# Mutating a helical minibinder against a hydrogenase expression/formation protein

The binder covers a mostly helical face of a hydrogenase expression/formation protein from Pseudomonadota, where valines, a leucine and a tryptophan lie among charged side chains and neighbouring loops. The binder itself has 68 residues and two helices.

Target sequence: MSSPLIDRLTDELGYPRVTIKTLDAVLHAADNAVLFFTADPANTPEANDVAVVLPELVKHFNGRITPAVVAREDERTLQAMYGFELWPALVFLRKNQYLGTISKIRDWTDYLEQIQGFLDAGPVRPPAPRIPIIPA

Starting binder: SEEMERLYRELMEVFERFLRRIEEIYRRHAGSGDEEGKNRDIAEAVSRVFRDKRKIYEKMREVRRRQQ

A model of the two together, with the target as the first chain:
């Protein structure tokens, strides 16, 4: 089942849907980007909470961050690039340089403080990708 | 399932109330220029929408457990 709250971001608000192929173009169209990793909303309904607040965060930062929704088929590959483990996630980038990640849901003031901190501190090294040790 | 579809409808209703509240906050502060008051009202609205959805999320988790 698709999420109408997530669909609204792309279909009504015009957020681009980003793939591995389009990532570079999307990132270079703005100074700072936020990539929204939703997971499957049927299994991760908290993605709807992020979909609710993301447009308000974009408004608050008044053009300093440009949003995009990550295409589901590329989420795992891009997850590995940015090294986050928890879903849903917002990954912040300055062009191709990593700023930081906010995973799961946060209250409003936590979002504002973390995003401002990312913008002020500038690019950092993303966490190293993990190769899971799968017991079998 | 019919129960999961009903729970998604409840989530949408909570979200629609949140959007109406946000519009009201922006209208109320448009003439005042009170950015701190506006931000405080938005923080309250976000806190409330997360609280209202908590019970719905708990029910969704229970439905998924029963369907596995």
């Amino acid at each position: 089942m698709s999420s109408p709250l997530i669909d609204r971001l792309t279909d009504e608000l015009g957020y681009p849907r980003v793939t591995i192929k389009t990532l570079d173009a999307v990132l270079h169209a703005a100074d700072n980007a936020v990539l929204f990793f939703t997971a499957d909303p049927a299994n991760t309904p908290e993605a709807n909470d992020v979909a609710v607040v993301l447009p308000e965060l974009v408004k608050h930062f008044n053009g300093r961050i440009t949003p995009a929704v990550v295409a589901r088929e590329d989420e795992r590959t891009l997850q590995a690039m940015y090294g986050f483990e928890l879903w849903p996630a917002l990954v912040f980038l300055r062009k191709n340089q990593y700023l930081g990640t906010i995973s799961k849901i946060r209250d409003w003031t936590d979002y504002l403080e973390q995003i401002q901190g990312f913008l002020d501190a500038g690019p950092v090294r993303p966490p190293a990708p993990r190769i899971p040790i799968i017991p079998a | 399932s019919e129960e999961m579809e009903r729970l998604y409808r409840e989530l949408m209703e909570v979200f629609e109330r949140f959007l109406r509240r946000i519009e009201e906050i922006y209208r109320r502060h448009a003439g005042s220029g009170d950015e701190e008051g506006k931000n405080r009202d938005i923080a309250e609205a976000v806190s409330r929408v997360f609280r209202d959805k908590r019970k719905i999320y708990e029910k969704m988790r229970e439905v998924r457990r029963r369907q596995q």

All structures and binding effects here are a prediction model's plausible guesses, not measurements. Each variant is built on the current lead, the best design so far, and every mutation is in the binder.

## Variant 1: p.Ile22His and p.Ala43Ile

This pair is predicted to diminish binding sharply. Originally, Ile22 rests against target Glu56 and Ala43 against target Trp108. The variant cannot be placed reliably, so a poorly fitting histidine or crowding at the tryptophan are only possibilities.

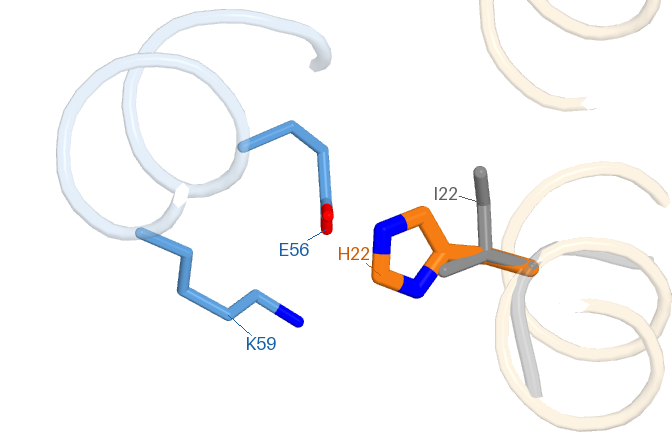
Here p.Ile22His is overlaid on the earlier pose near target Glu56 and Lys59, with the old side chain gray, the new orange and target residues blue. Only one of the repeated predictions is pictured each time, with dashes for its possible hydrogen bonds; the text counts only contacts that most of the models share.

## Variant 2: p.Met60Tyr and p.Arg64Lys

Predicted binding stays about the same. Met60 has no steady contact, whereas Tyr60 packs against target Ala42 and hydrogen-bonds to its backbone. Position 64 trades a glancing touch on target Ala42 for a hydrogen bond to target Asn43. These additions bring no net benefit, and the starting design remains the current lead.

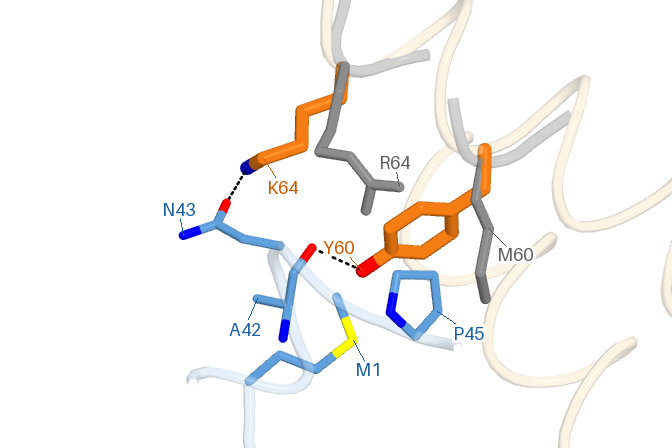
Mutations p.Met60Tyr and p.Arg64Lys with target Met1, Ala42, Asn43 and Pro45.

## Variant 3: p.Val49Leu and p.Arg64Lys

Together these are predicted to boost binding greatly, and both are carried forward. Val49 makes no steady contact, but the longer leucine just reaches target Val52 and Val53. Position 64 brushes target Asn43 instead of Ala42. On the first helix, binder Leu19 gains target Val52, while Phe15 gains target Asn48 and Asp49 and loses Arg8.

Since p.Arg64Lys also appears in the neutral variant 2, leucine is the likelier contributor, perhaps by filling out the hydrophobic patch, though it is not tested alone.

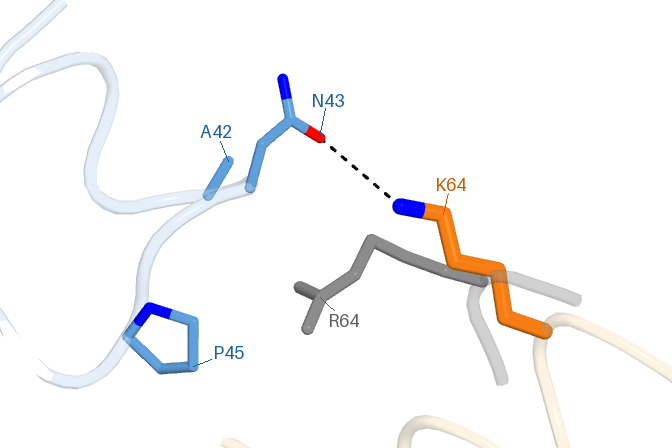
Mutation p.Arg64Lys beside target Ala42, Asn43 and Pro45.

## Variant 4: p.Leu19Ile and p.Phe50Pro

Binding is predicted to diminish steeply. In the current lead, Leu19 meets target Arg8 and Val52, and Phe50 meets target Ile105. No trustworthy pose emerges. Proline, lacking a backbone amide hydrogen, may disrupt the second helix, although the isoleucine could also contribute.

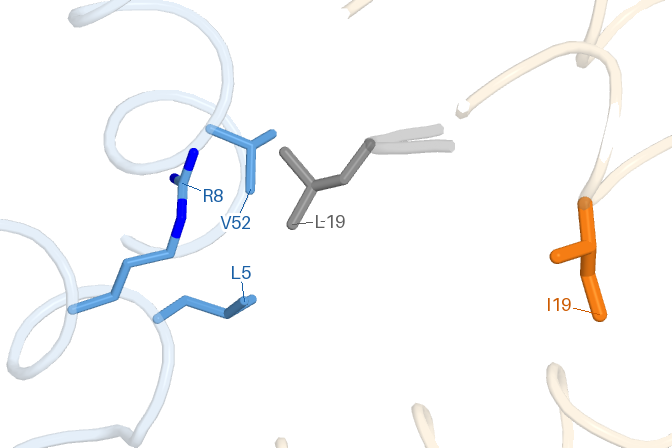
Mutation p.Leu19Ile, overlaid on the earlier pose, with target Leu5, Arg8 and Val52.

## Variant 5: p.Leu19Val and p.Val46Leu

These swaps are predicted to diminish binding severely, leaving the binder's placement uncertain. Val19 may fall short of target Arg8 and Val52, while Leu46 may overfill the space that valine occupies against target Val53 and Trp108. Keeping side chains hydrophobic does not guarantee a fit.

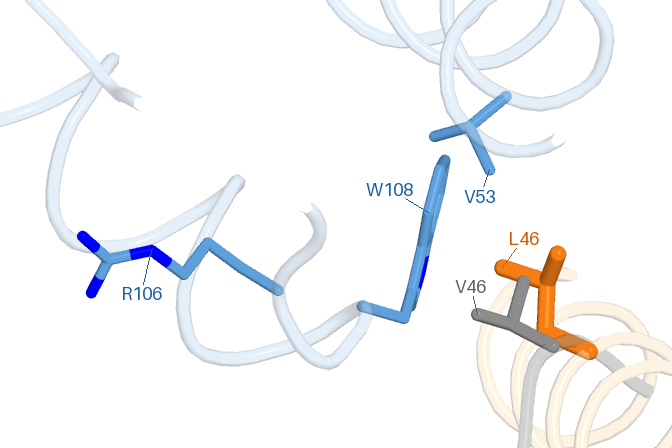
Mutation p.Val46Leu near target Val53, Arg106 and Trp108.

## Variant 6: p.Phe50Arg and p.Tyr57Ser

This variant is predicted to boost binding and becomes the current lead. Arg50 keeps phenylalanine's packing on target Ile105, hydrogen-bonds to that residue's backbone, lies against target Arg106 and forms a salt bridge with target Asp107. A long aliphatic stem with a positive tip plausibly suits this mixed loop.

Ser57 gives up tyrosine's contact with target Pro45, whose backbone now accepts a hydrogen bond from binder Lys53. The two mutations' shares cannot be separated.

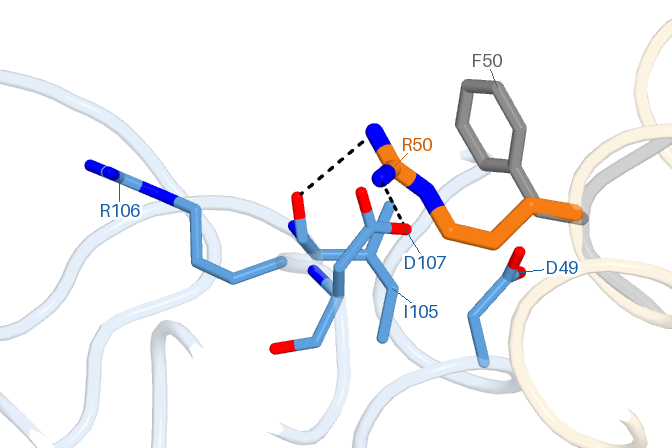
Mutation p.Phe50Arg with target Asp49, Ile105, Arg106 and Asp107.

## Variant 7: p.Met12Asn, p.Phe15Tyr and p.Phe18Arg

The trio is predicted to diminish binding drastically. Met12, Phe15 and Phe18 normally cover target Leu5 and Val52 between them. Making all three more polar probably spoils that hydrophobic surface, but there is no dependable pose to check.

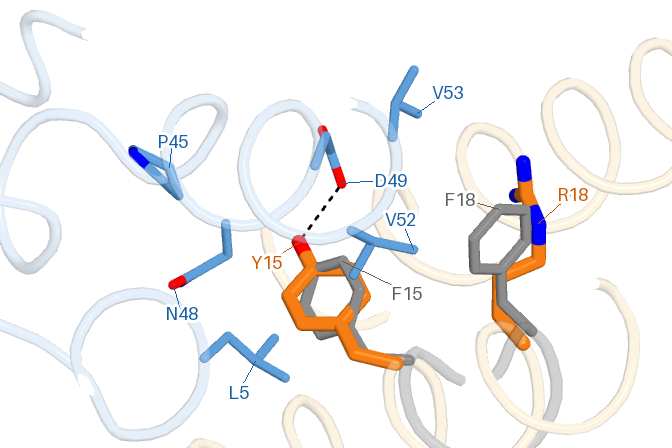
Mutations p.Phe15Tyr and p.Phe18Arg near target Leu5, Asn48, Asp49 and Val52.

## Variant 8: p.Glu16Asp and p.Lys64Arg

Modelled binding is essentially unchanged, so neither is kept. Both swaps preserve charge, and neither position touches the target steadily before or after.

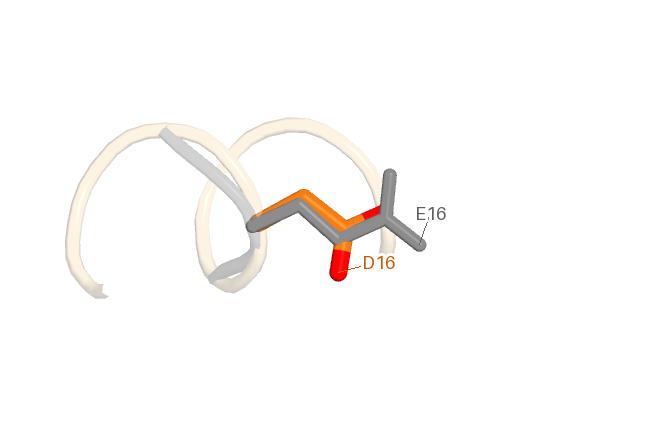
Mutation p.Glu16Asp, with no target residue close enough to draw.

## Variant 9: p.Leu19Tyr and p.Tyr26Lys

Here binding is predicted to diminish. Tyr19 retains leucine's contacts, adds target Leu5 and hydrogen-bonds to target Arg8. Lys26 replaces tyrosine's hydrogen bond to target Glu56 with a salt bridge, but puts a positive charge beside target Lys59, where the ring used to pack. That repulsion, or the extra bulk at position 19, may outweigh the new bonds.

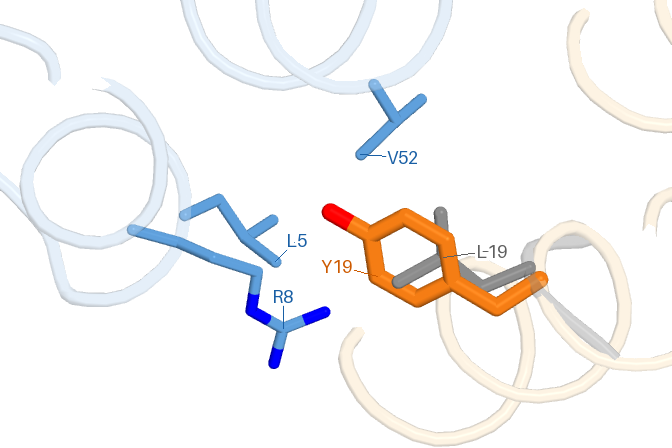
Mutation p.Leu19Tyr among target Leu5, Arg8 and Val52.

## Variant 10: p.Phe15Leu, p.Leu19His and p.Ile42Glu

This set is predicted to diminish binding heavily, and it yields no convincing complex. It alters Phe15 and Leu19, which both lie on target Val52, and introduces a charge where Ile42 meets target Trp108. Lost hydrophobic packing is a reasonable suspect.

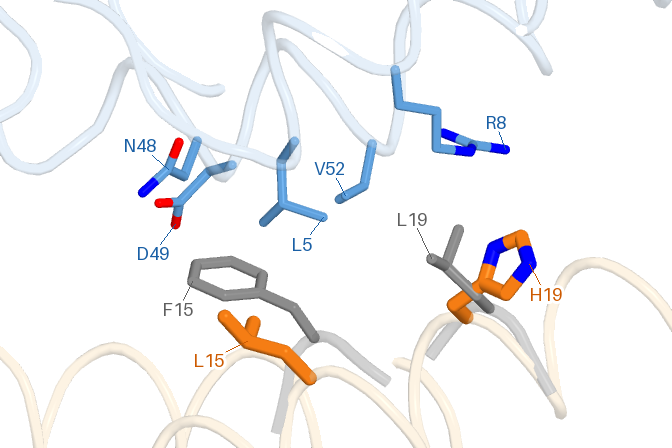
Mutations p.Phe15Leu and p.Leu19His, overlaid on the earlier pose, near target Leu5, Arg8 and Val52.

## Variant 11: p.Phe18Tyr, p.Leu19Ala and p.Tyr26Phe

Predicted binding diminishes greatly, and the docking is unresolved. Tyr18 adds a hydroxyl near target Val52, Ala19 removes most of a side chain covering that valine, and Phe26 lacks the hydroxyl that bonds to target Glu56. Any of them could be responsible.

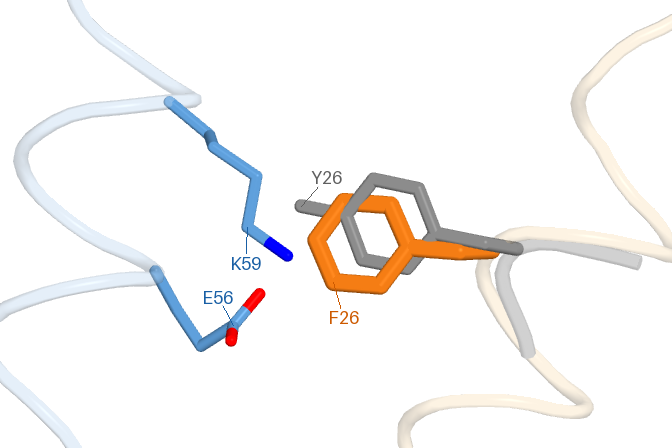
Mutation p.Tyr26Phe, overlaid on the earlier pose, beside target Glu56 and Lys59.

## Variant 12: p.Met12His, p.Leu49Val and p.Arg50Tyr

The combination is predicted to diminish binding strongly. His12 loses methionine's contact with target Leu5, and Val49 loses leucine's light touch on target Asp49, Val52 and Val53. Tyr50 still packs on the loop and bonds to the backbone of target Arg106, but forfeits the salt bridge to Asp107. Binder Leu19 also leaves target Val52, mirroring variant 3 and suggesting that Leu49 helps seat it.

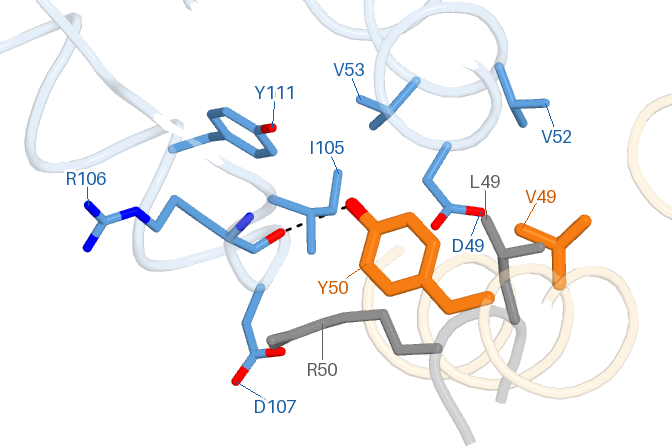
Mutations p.Arg50Tyr and p.Leu49Val with target Val52, Val53, Ile105, Arg106 and Asp107.

## Variant 13: p.Phe15Ala and p.Ile22Ala

These truncations are predicted to diminish binding. Ala22 still touches target Glu56, but Ala15 keeps only target Val52, losing Leu5, Asn48 and Asp49. Binder Lys53 also loses its bonds to target Pro45 and Asp49. The missing ring seems the likelier cause.

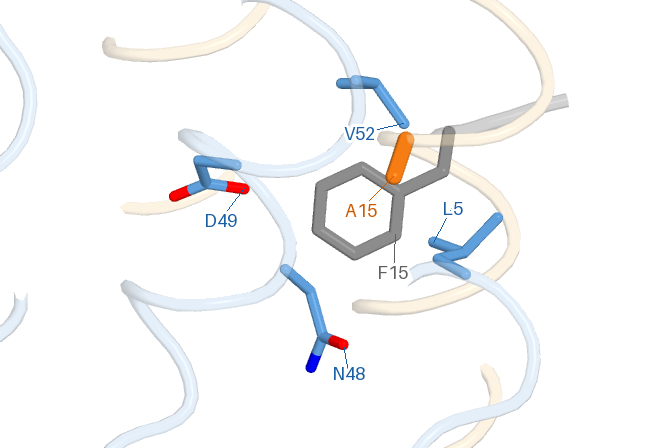
Mutation p.Phe15Ala facing target Leu5, Asn48, Asp49 and Val52.

## Variant 14: p.Glu16Asp, p.Lys53Leu and p.Lys64Arg

This trio is predicted to boost binding, and all three enter the current lead. Variant 8 makes the other two changes without effect, which points to p.Lys53Leu.

Lys53 has a salt bridge to target Asp49 and a hydrogen bond to the backbone of target Pro45. Leucine surrenders both and packs against target Asn48 and Asp49, possibly sparing the cost of stripping water from lysine's charge. Elsewhere, Arg64 reaches target Ala42, and binder Tyr8, Leu11 and Met12 gain packing around target Pro4 and Leu5. Phe15 meanwhile leaves target Asn48 and Asp49, and Leu19 leaves target Arg8.

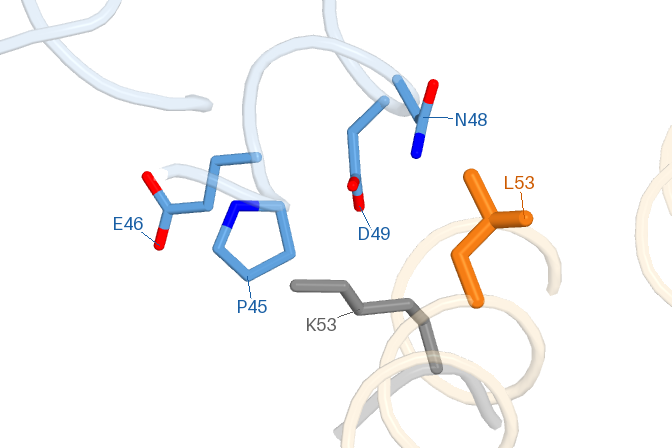
Mutation p.Lys53Leu with target Pro45, Glu46, Asn48 and Asp49.

## Variant 15: p.Ile22Val and p.Glu23Asp

Binding is expected to hold roughly level, and the current lead stands. Val22 only grazes target Glu56, where isoleucine packs, and position 23 has no steady contact either way. A slightly shorter side chain at 22 appears tolerable.

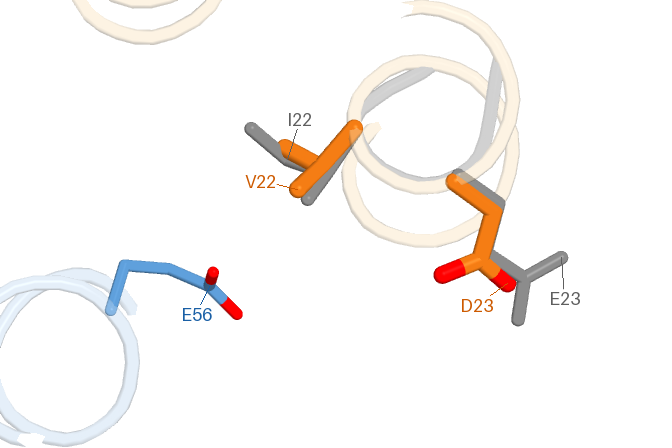
Mutations p.Ile22Val and p.Glu23Asp near target Glu56.

## Variant 16: p.Tyr8Asp, p.Ala43Gly and p.Ser47Ile

No clear change in binding is predicted, and none is retained. Asp8 touches target Pro4 as tyrosine does, and position 47 remains without a steady partner. Gly43 has less contact with target Trp108 than alanine has, though new packing there by binder Asn39 may compensate.

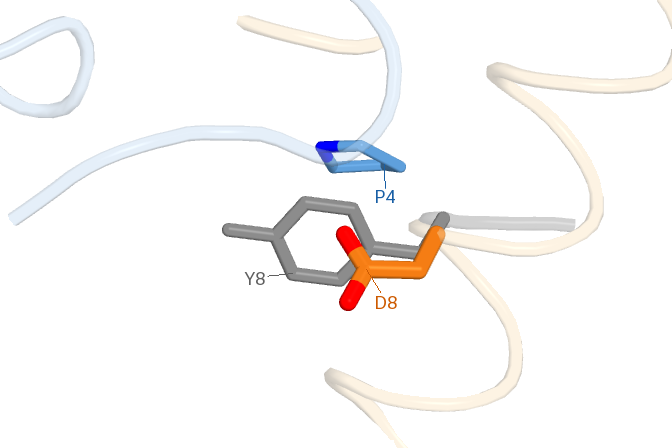
Mutation p.Tyr8Asp beside target Pro4.

## Variant 17: p.Tyr8Arg and p.Leu11Met

The pair leaves computed binding about where it is and is not adopted. Binder Arg8 leaves target Pro4 and merely skims Met1, while Met11 adds target Pro4 to leucine's contact with Leu5. The changes may offset each other.

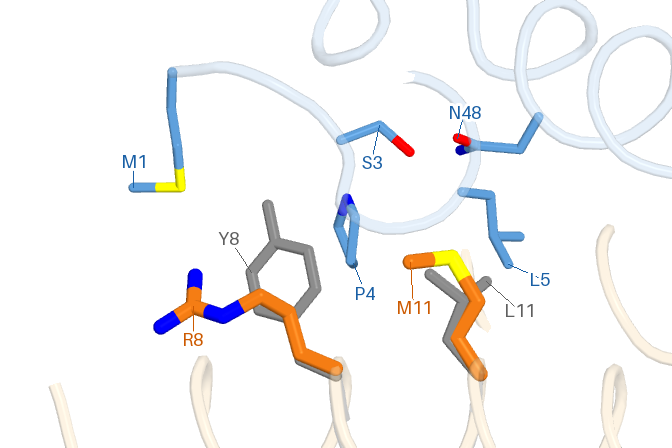
Mutations p.Tyr8Arg and p.Leu11Met near target Met1, Pro4 and Leu5.

## Variant 18: p.Tyr26Asn and p.Leu53Arg

Predicted binding is comparable, so the current lead stays. Asn26 exchanges packing on target Lys59 for a hydrogen bond to target Glu56. Arg53 forms salt bridges with target Glu46 and Asp49, but the packing gained around target Pro4 and Leu5 in variant 14 disappears. This looks like an even trade.

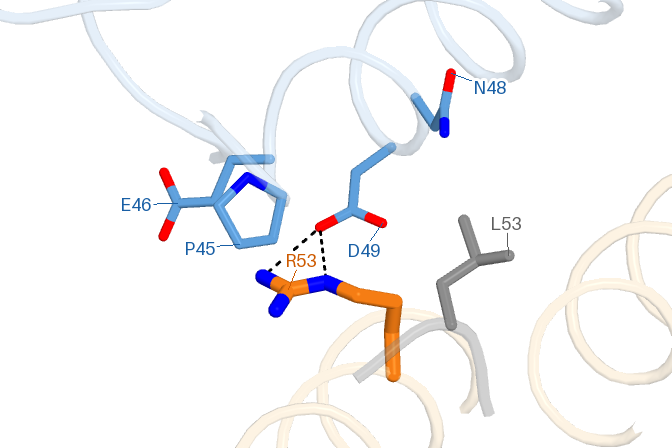
Mutation p.Leu53Arg with target Pro45, Glu46, Asn48 and Asp49.

## The resulting design

Variant 14 is the best overall, with a confidently modelled interface and far better predicted binding than the start. It carries p.Glu16Asp, p.Val49Leu, p.Phe50Arg, p.Lys53Leu and p.Tyr57Ser, while position 64 is back to arginine.

Final binder: SEEMERLYRELMEVFDRFLRRIEEIYRRHAGSGDEEGKNRDIAEAVSRLRRDLRKISEKMREVRRRQQ

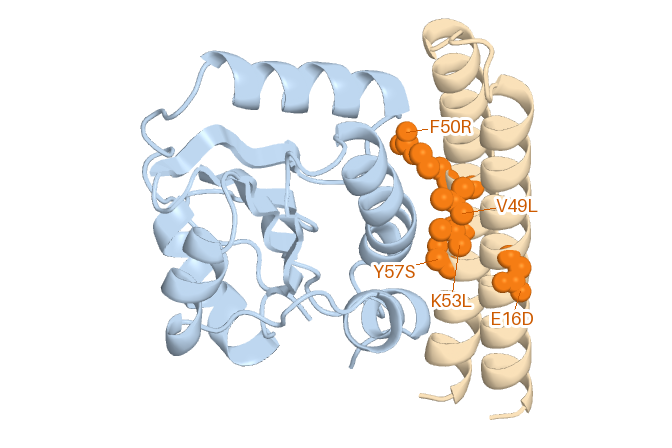
The final complex, with the target pale blue, the binder pale orange and side chains that differ from the start as orange spheres.

## What this target wants from a binder

The predictions favor a hydrophobic core to the interface. On the first helix, Met12, Phe15 and Phe18 cover target Leu5 and Val52. On the second, Ile42, a small residue at 43 and Val46 meet target Trp108, and Leu49 reaches target Val52. Binder Leu19 is worth keeping too: every variant replacing it fares worse, although each carries other mutations.

Beside this core, the models favor arginine at 50, which packs on target Ile105 and pairs with Asp107. At 53 they prefer leucine to lysine against target Asn48 and Asp49, with binder Arg54 supplying a salt bridge to that aspartate. Arginine at 53 does about as well when paired with Asn26. Binder positions 8, 16, 23, 47 and 64 appear tolerant of the swaps tried.

The predictions argue against making several core residues polar, removing the ring at binder position 15, adding bulk against target Trp108, putting proline mid-helix or placing a positive charge beside target Lys59. Each of these cautions is inferred from mutations made in combination.